Engineer: The target is a DUF3597 domain-containing protein.

Target sequence: MGIFNNILGKLGFGKKEEEATPPATAEKAAPAPTEPAAPAAAAPTPISEVDVVAKLEELAASHSEKLNWKTSIVDLMKLLGLDSSYAERKELAAELGCPANKMGDSAQMNMWLHKEVMKKLAENGGNIPAELLD

Starting binder sequence: SNYKEISKEIIEKFIEKQHELYVKFYPKSDRKTLYETVKREILEDIEEDEEFRLEVLKKFLNQ

Here is the predicted structure of the unmutated complex.
């Protein structure tokens, strides 16, 4: 639960879990089968790579404003339809563990945030080019 | 009331300093595109956030 999880949702990372257990199949198999193994197995099936760049370029193509999502966390969050305010970015930075010395400078915080979000997307199975991960 | 109205000169100097950090961090990116992006981010934050406006003023006074 958190701002980063919202980013994952907007990029479609949770959709694999939904599609792996369609409502019809889940309804037949699991009308509340409190299976401890099911939570572990259902949630973390080996994840197909999400093509993060393709998804973001699709969103950018339909967006009315030309957003620089490759360098700007503000524009990335706008593109995903998320609250991109200074207050929200400070909360995201705290959630992800931004160093205190970068929290006092908005450019340093923003650049750290963008890099850390891209890194976390790659860790969650996103296919992200090396130049976005530096 | 003064905290809600920051002079254009102060804002422009802050934008330039923040832009220089972005250029250093993204040396392969187009400088004009970075400037326009940074300017938009800063102007929106100034409009929306009093804490951010105070930060801009504090950095100007501590130059």
């Amino acid at each position: 639960m958190g701002i980063f999880n919202n980013i994952l949702g907007k990029l479609g990372f949770g959709k694999k879990e939904e599609e792996a257990t369609p409502p019809a199949t889940a309804e037949k198999a699991a009308p509340a089968p409190t299976e401890p193994a099911a939570p572990a197995a259902a949630a973390p099936t080996p994840i197909s790579e999400v093509d993060v760049v393709a998804k973001l370029e699709e969103l950018a193509a339909s967006h009315s404003e030309k957003l620089n999502w490759k360098t700007s966390i503000v524009d990335l969050m706008k593109l995903l339809g998320l609250d991109s305010s200074y207050a929200e970015r400070k909360e995201l930075a705290a959630e992800l563990g931004c160093p205190a010395n970068k929290m006092g400078d908005s450019a340093q915080m923003n650049m750290w945030l963008h890099k850390e979000v891209m890194k976390k997307l790659a860790e969650n199975g996103g296919n992200i080019p090396a130049e976005l991960l530096d | 009331s003064n905290y809600k109205e920051i002079s254009k000169e102060i804002i422009e100097k802050f934008i330039e300093k923040q832009h220089e950090l972005y250029v250093k961090f993204y040396p392969k990116s187009d400088r004009k595109t970075l400037y326009e992006t940074v300017k938009r981010e800063i102007l929106e934050d100034i409009e929306e956030d009093e804490e951010f406006r105070l930060e801009v003023l504090k950095k100007f006074l501590n130059q």

Analyst: All structures and outcomes here come from computed predictions, and no affinity has been measured.

Engineer: The first trial changes the binder's F to L at position 14 and Y to F at 22, both in helix 1, and E to D at 51 in helix 3. How does it fare?

Analyst: It comes out behind the baseline, our starting design, in the prediction. F22 still rests against target A107 and M111, while L14 gives up only a faint touch on target S106. The shorter D51 loses its salt bridge to target K90, although binder E55 picks one up. No single cause stands out.

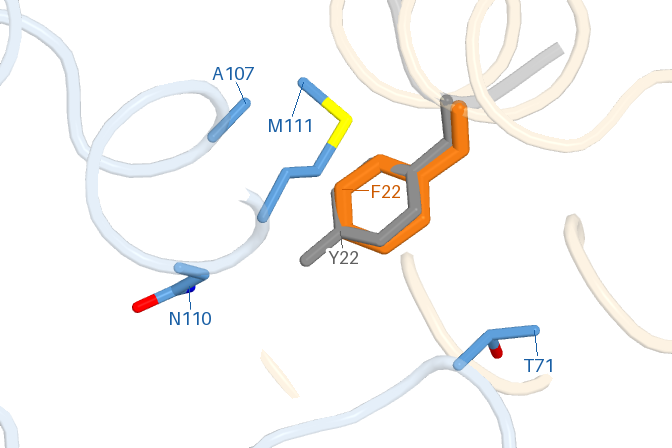
Y to F at position 22 near target A107 and M111, with the old side chain gray, the new one orange and target residues blue. Throughout, dashed lines are the polar contacts of just the one model drawn; a bond that most other predictions lack is treated as absent in the text.

Engineer: What about T to I at position 37 and D to E at 45, in helix 2?

Analyst: That underperforms by a wide margin in silico. I37 stays against target N68 but has no hydroxyl to hydrogen-bond with it. E45 keeps the salt bridge to target R89 yet leaves target Y86, so the longer acid may fit less well.

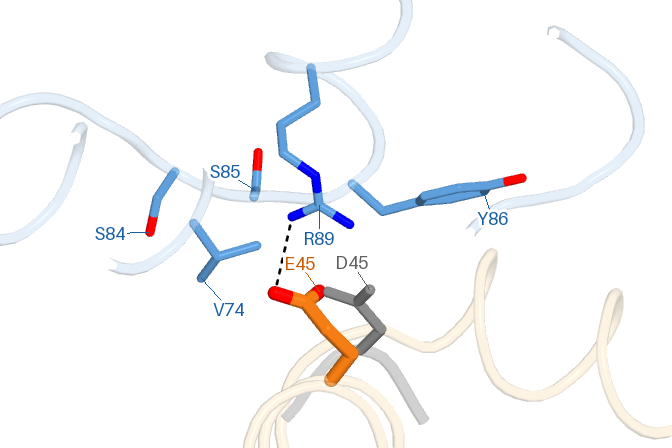
D to E at position 45, with target Y86 and R89.

Engineer: And D to S at loop position 49, with F to V at 52 in helix 3?

Analyst: The prediction is about level, so the baseline stays. Both smaller residues still lie against target Y86, though V52 does not reach target S106. The aromatic ring appears dispensable.

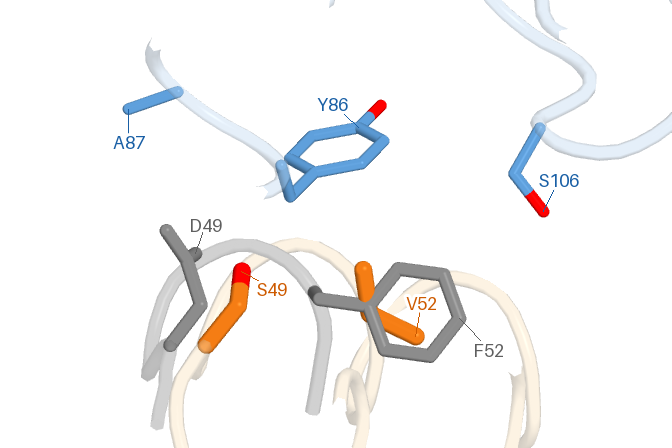
F to V at position 52 and D to S at 49, with target Y86 and S106.

Engineer: Next come F to N at position 25 in helix 1, E to F at 44 in helix 2, and D to Q at 45.

Analyst: They come out far behind in the prediction. Salt bridges to target K78 and R89 disappear: F44 hardly meets the target, and neutral Q45 hydrogen-bonds to R89 and S106 instead. N25 keeps target M111 but loses K115. This basic patch probably prefers acidic partners.

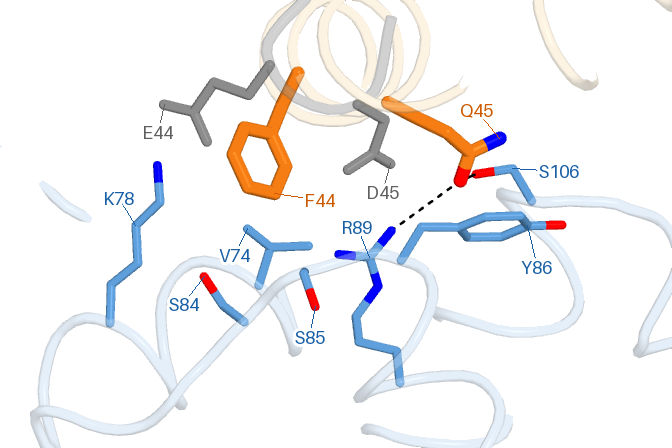
D to Q at position 45 and E to F at 44, with target K78 and R89.

Engineer: What happens with Q to G at position 18 in helix 1, L to N at 34 in helix 2, and K to L at 59 in helix 3?

Analyst: The design underperforms heavily in silico. Q18's hydrogen bonds to target D105, S106 and A107 vanish, as does K59's salt bridge to D105. N34 trades packing on target T71 for hydrogen bonds. Glycine may also destabilize the helix.

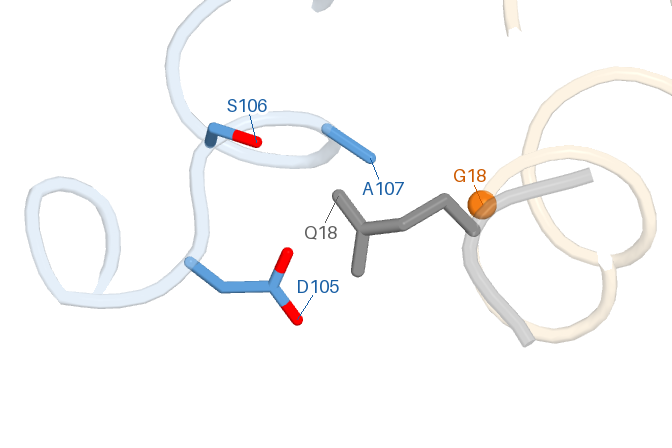
Q to G at position 18, with target D105, S106 and A107.

Engineer: Take K to R at position 17 and H to F at 19 in helix 1, with E to N at 41 in helix 2.

Analyst: This comes out ahead in the prediction and becomes the baseline, carrying all three forward. Positions 17 and 19 have no lasting target contact before or after. N41 preserves the hydrogen bond to target S72 and the packing on V74. Removing a negative charge near target D75 may help, but that substitution is not isolated.

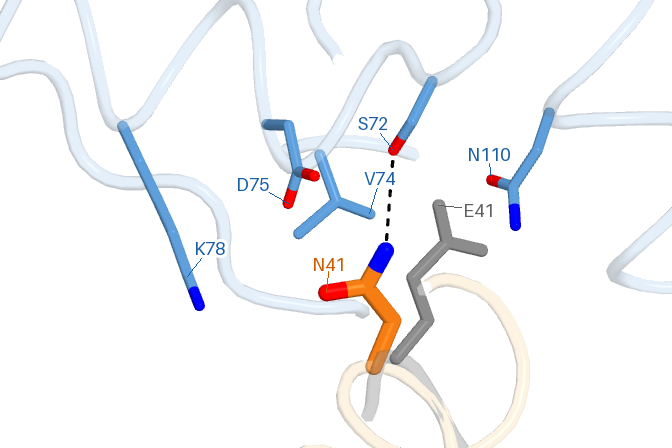
E to N at position 41, with target S72, V74 and D75.

Engineer: How about R to Y at position 40, N to K at 41 and D to E at 45, all in helix 2?

Analyst: In silico, it underperforms badly. Y40 forfeits arginine's salt bridges to target E65 and D75. K41 pairs with D75 but abandons target S72 and V74, while E45 still pairs with target R89. The new charge pair seems insufficient compensation.

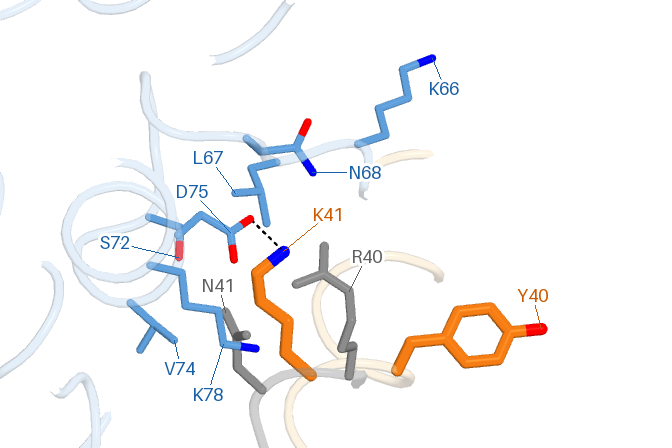
N to K at position 41 and R to Y at 40, with target S72, V74 and D75.

Engineer: And S to Y at position 29 with D to I at 49, both in loops?

Analyst: The prediction puts that well behind. Y29 settles against target K70 and T71, where serine only grazed T71, and I49 keeps the contact with target Y86. These contacts don't explain the drop; bulkier residues may suit the loops poorly.

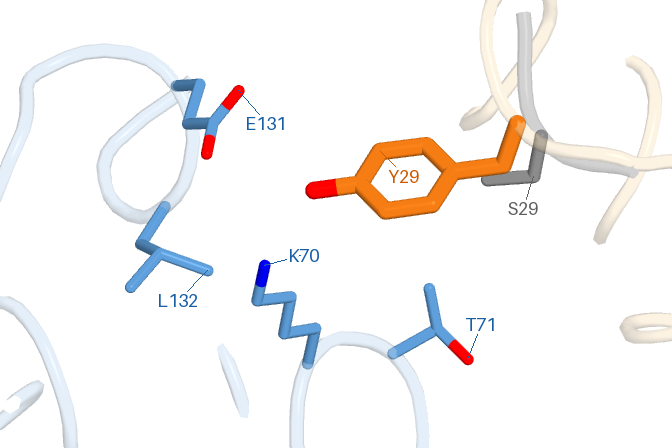
S to Y at position 29, with target K70 and T71.

Engineer: What of R to M at position 40, E to M at 44 and D to E at 45?

Analyst: It underperforms sharply in silico. Uncharged methionines cannot replace the salt bridges from position 40 to target E65 and D75, or from 44 to target K78. E45 retains target R89. Helix 2 seems to need charges complementing the target's.

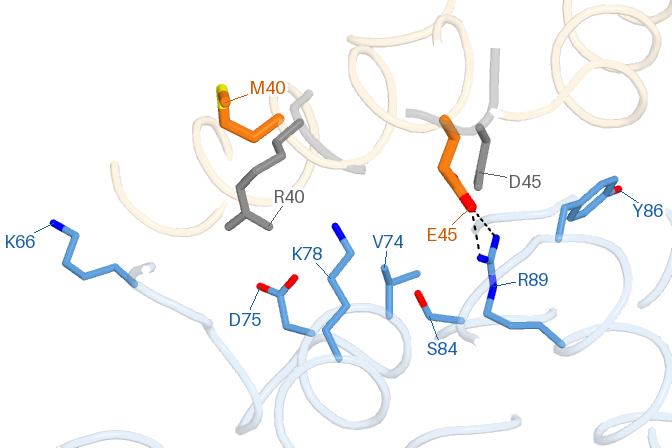
R to M at position 40 and D to E at 45, with target D75 and R89.

Engineer: In helix 3, what do F to L at position 52 and E to M at 55 do?

Analyst: They come out behind in the prediction. L52 still leans on target Y86, but M55 loses glutamate's hydrogen bonds to target Y86 and S106. Since valine is tolerated at 52, position 55 is the likelier cause.

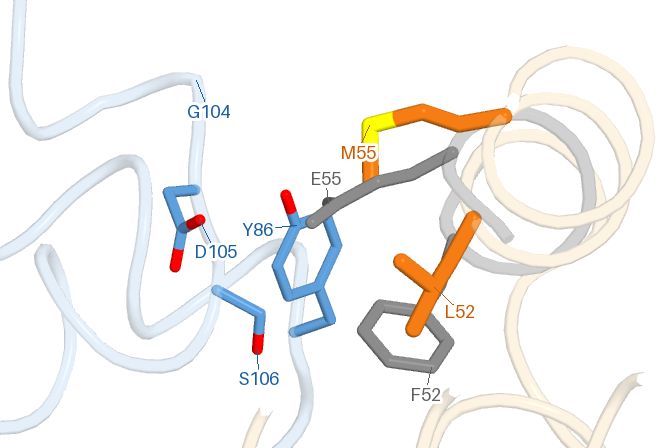
E to M at position 55 and F to L at 52, with target Y86 and S106.

Engineer: Consider Q to K at position 18, Y to V at 22 and D to E at 45.

Analyst: That lands far behind in the prediction. K18 touches target A107 without glutamine's hydrogen bonds, and the smaller V22 holds target M111 but loses A107. E45 again keeps its salt bridge, though every design containing it so far has fared poorly.

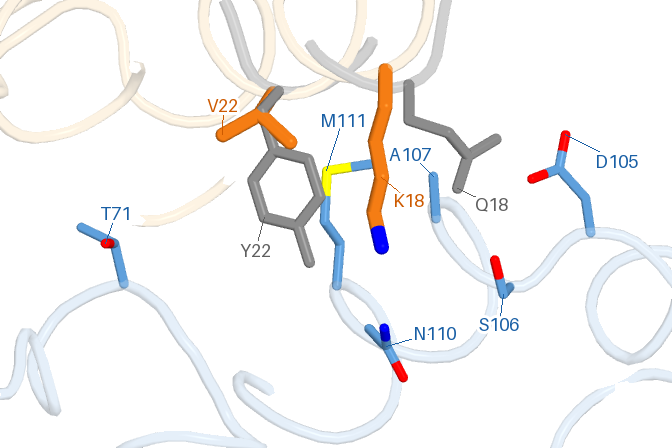
Q to K at position 18 and Y to V at 22, with target S106, A107 and M111.

Engineer: What if Q to K at position 18 comes with R to K at 40 and E to A at 55?

Analyst: It underperforms in silico. K40 conserves the salt bridges to target E65 and D75. K18 now pairs with target D105, but binder K59 loses that partner. Both K18 and A55 give up hydrogen bonds around target S106, a plausible cost.

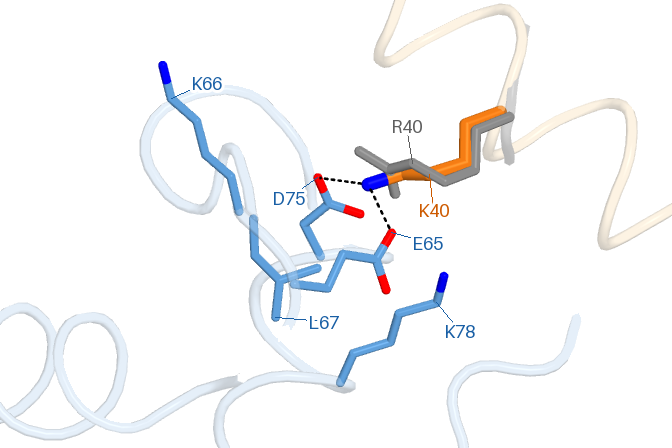
R to K at position 40, with target E65 and D75.

Engineer: And Q to N at position 18, F to A at 25 and F to V at 52?

Analyst: It roughly ties in the prediction and is not carried forward. N18 touches target A107 without hydrogen bonding, A25 only skims target M111, and V52 stays on target Y86. The contacts don't explain this tolerance, which cautions against calling Q18 or F25 essential.

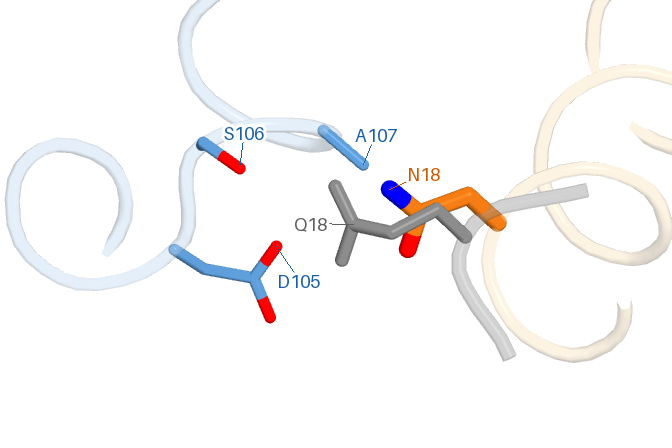
Q to N at position 18, with target D105, S106 and A107.

Engineer: How do L to F at position 34 and E to R at 51 fare?

Analyst: They underperform by a large margin in silico. F34 sits on target T71 as leucine does. R51 reverses the charge and loses the salt bridge to target K90, which may repel it, although the ring's bulk could also contribute.

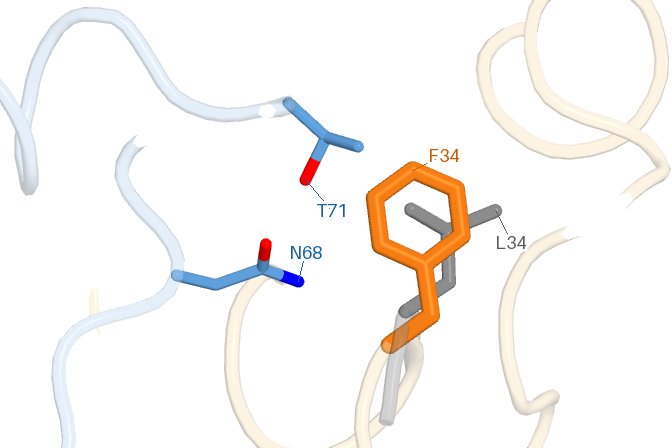
L to F at position 34, with target N68 and T71.

Engineer: What about D to S at position 49 and F to V at 52 again, on the present baseline?

Analyst: This time the pair outperforms in silico and joins the baseline. V52 keeps target Y86, while S49 only brushes it. Binder Y26 gains a hydrogen bond to target H114 and binder E55 nestles against target S106, though other contacts fade. The earlier tie suggests that the benefit depends on the surrounding sequence, or reflects variation between predictions.

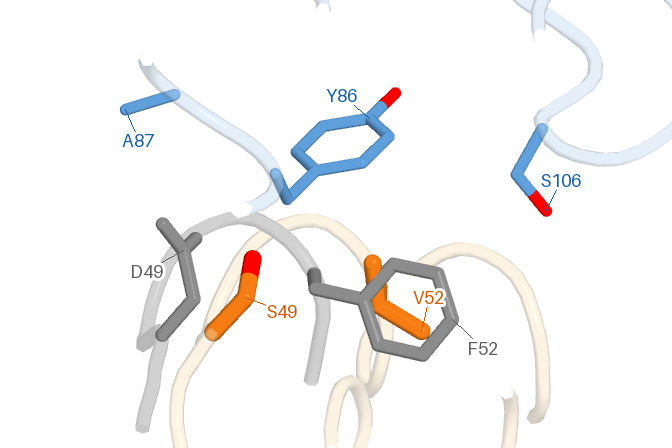
F to V at position 52 and D to S at 49, with target Y86 and S106.

Engineer: Next are E to Y at loop position 5, E to S at 9 in helix 1, and S to A at loop position 29.

Analyst: The design comes out ahead in the prediction, and all three enter the baseline. Positions 5 and 9 remain without stable target contacts, and A29 grazes target T71 as serine does. Binder Y26 now also packs against target H114, so any benefit is probably indirect.

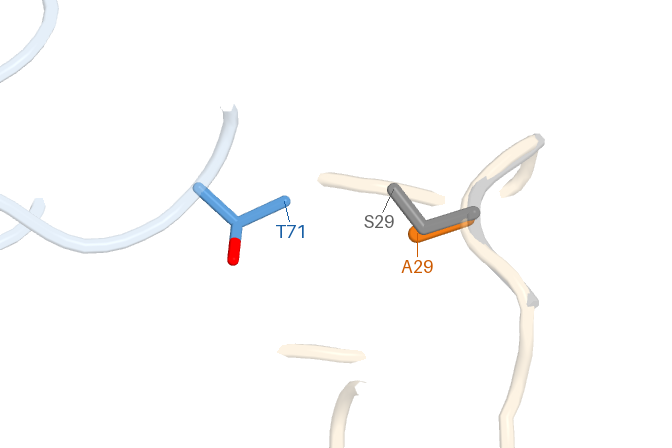
S to A at position 29, with target T71.

Engineer: What about F to Y at position 25, T to A at 33 in helix 2, and D to E at 45?

Analyst: It falls far behind in the prediction. Y25 keeps target M111 but loses K115, and position 33 still hardly touches target N68. E45 holds target R89 and adds a hydrogen bond to N110. Its recurrence in poor designs suggests that length matters here, though it never appears alone.

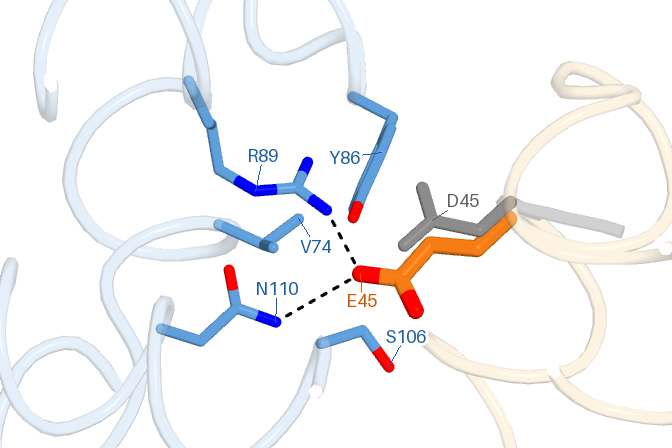
D to E at position 45, with target R89 and N110.

Engineer: And F to Q at position 25, Y to R at loop position 26, and L to R at 34?

Analyst: Together they underperform severely in silico. Y26 packs against target T71, H114 and K115 and hydrogen-bonds to T71 and H114, whereas R26 bonds to the backbone of target K70 and E131. Q25 loses K115 and R34 loses T71. This surface seems to prefer rings and nonpolar packing.

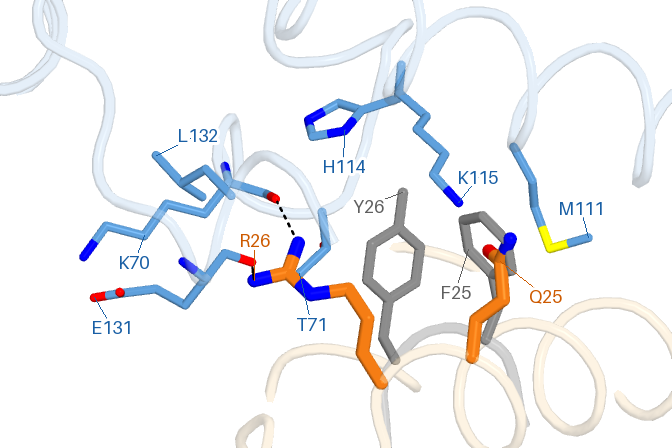
Y to R at position 26 and F to Q at 25, with target T71, M111, H114 and K115.

Engineer: What do Y to Q at position 22 and Y to F at 26 give?

Analyst: A design far behind in the prediction. Q22 loses tyrosine's packing on target A107 and M111. Lacking the hydroxyl, F26 keeps only its packing on target T71, with no hydrogen bonds. Either loss could matter.

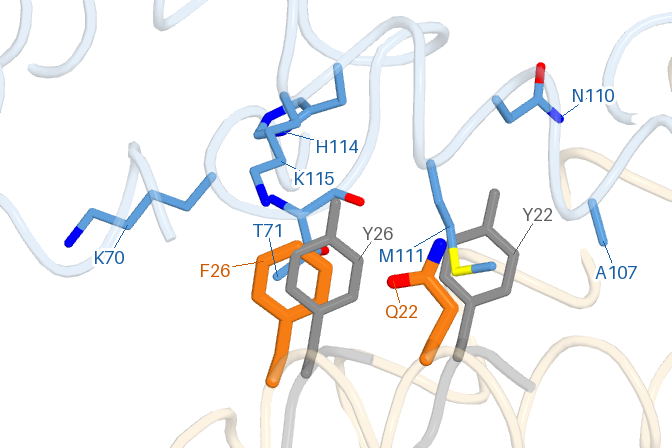
Y to F at position 26 and Y to Q at 22, with target T71, A107, M111 and H114.

Engineer: Which design is best overall?

Analyst: The baseline with Y5, S9, R17, F19, A29, N41, S49 and V52. It comes out far ahead of the start in the prediction, with a confidently modelled interface.

Final binder sequence: SNYKYISKSIIEKFIERQFELYVKFYPKADRKTLYETVKRNILEDIEESEEVRLEVLKKFLNQ

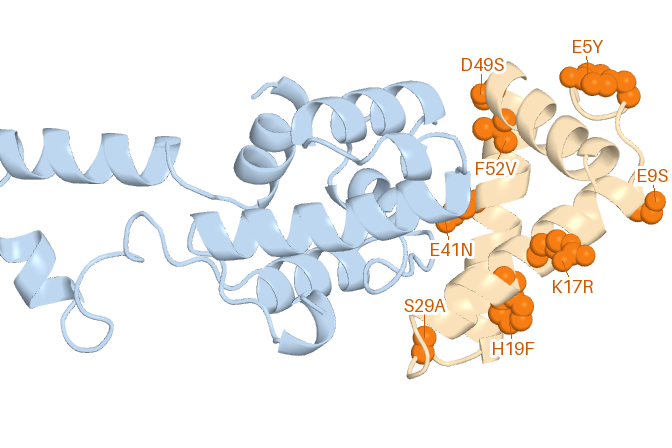
The final complex, with the target pale blue, the binder pale orange and side chains differing from the start as orange spheres.

Engineer: What does this target want from a binder?

Analyst: The predictions favor complementary charges: a base at binder position 40 for target E65 and D75, and acids at 44, 45 and 51 for target K78, R89 and K90, with the short aspartate at 45. Binder K59 pairs with target D105.

They also favor an aromatic at 22 over target A107 and M111, tyrosine at 26 against target T71 and H114, and leucine at 34 on T71. Valine at 52 suffices for target Y86. Binder T37 and N41 hydrogen-bond to target N68 and S72, and E55 to S106. Q18 and F25 add contacts but can shrink in at least one combination.

Because substitutions come in groups, individual preferences remain inferences. The predictions argue against removing or reversing the paired charges, lengthening position 45, stripping hydrogen bonds from 26 or 55, and putting bulky residues at loop positions 29 and 49 together.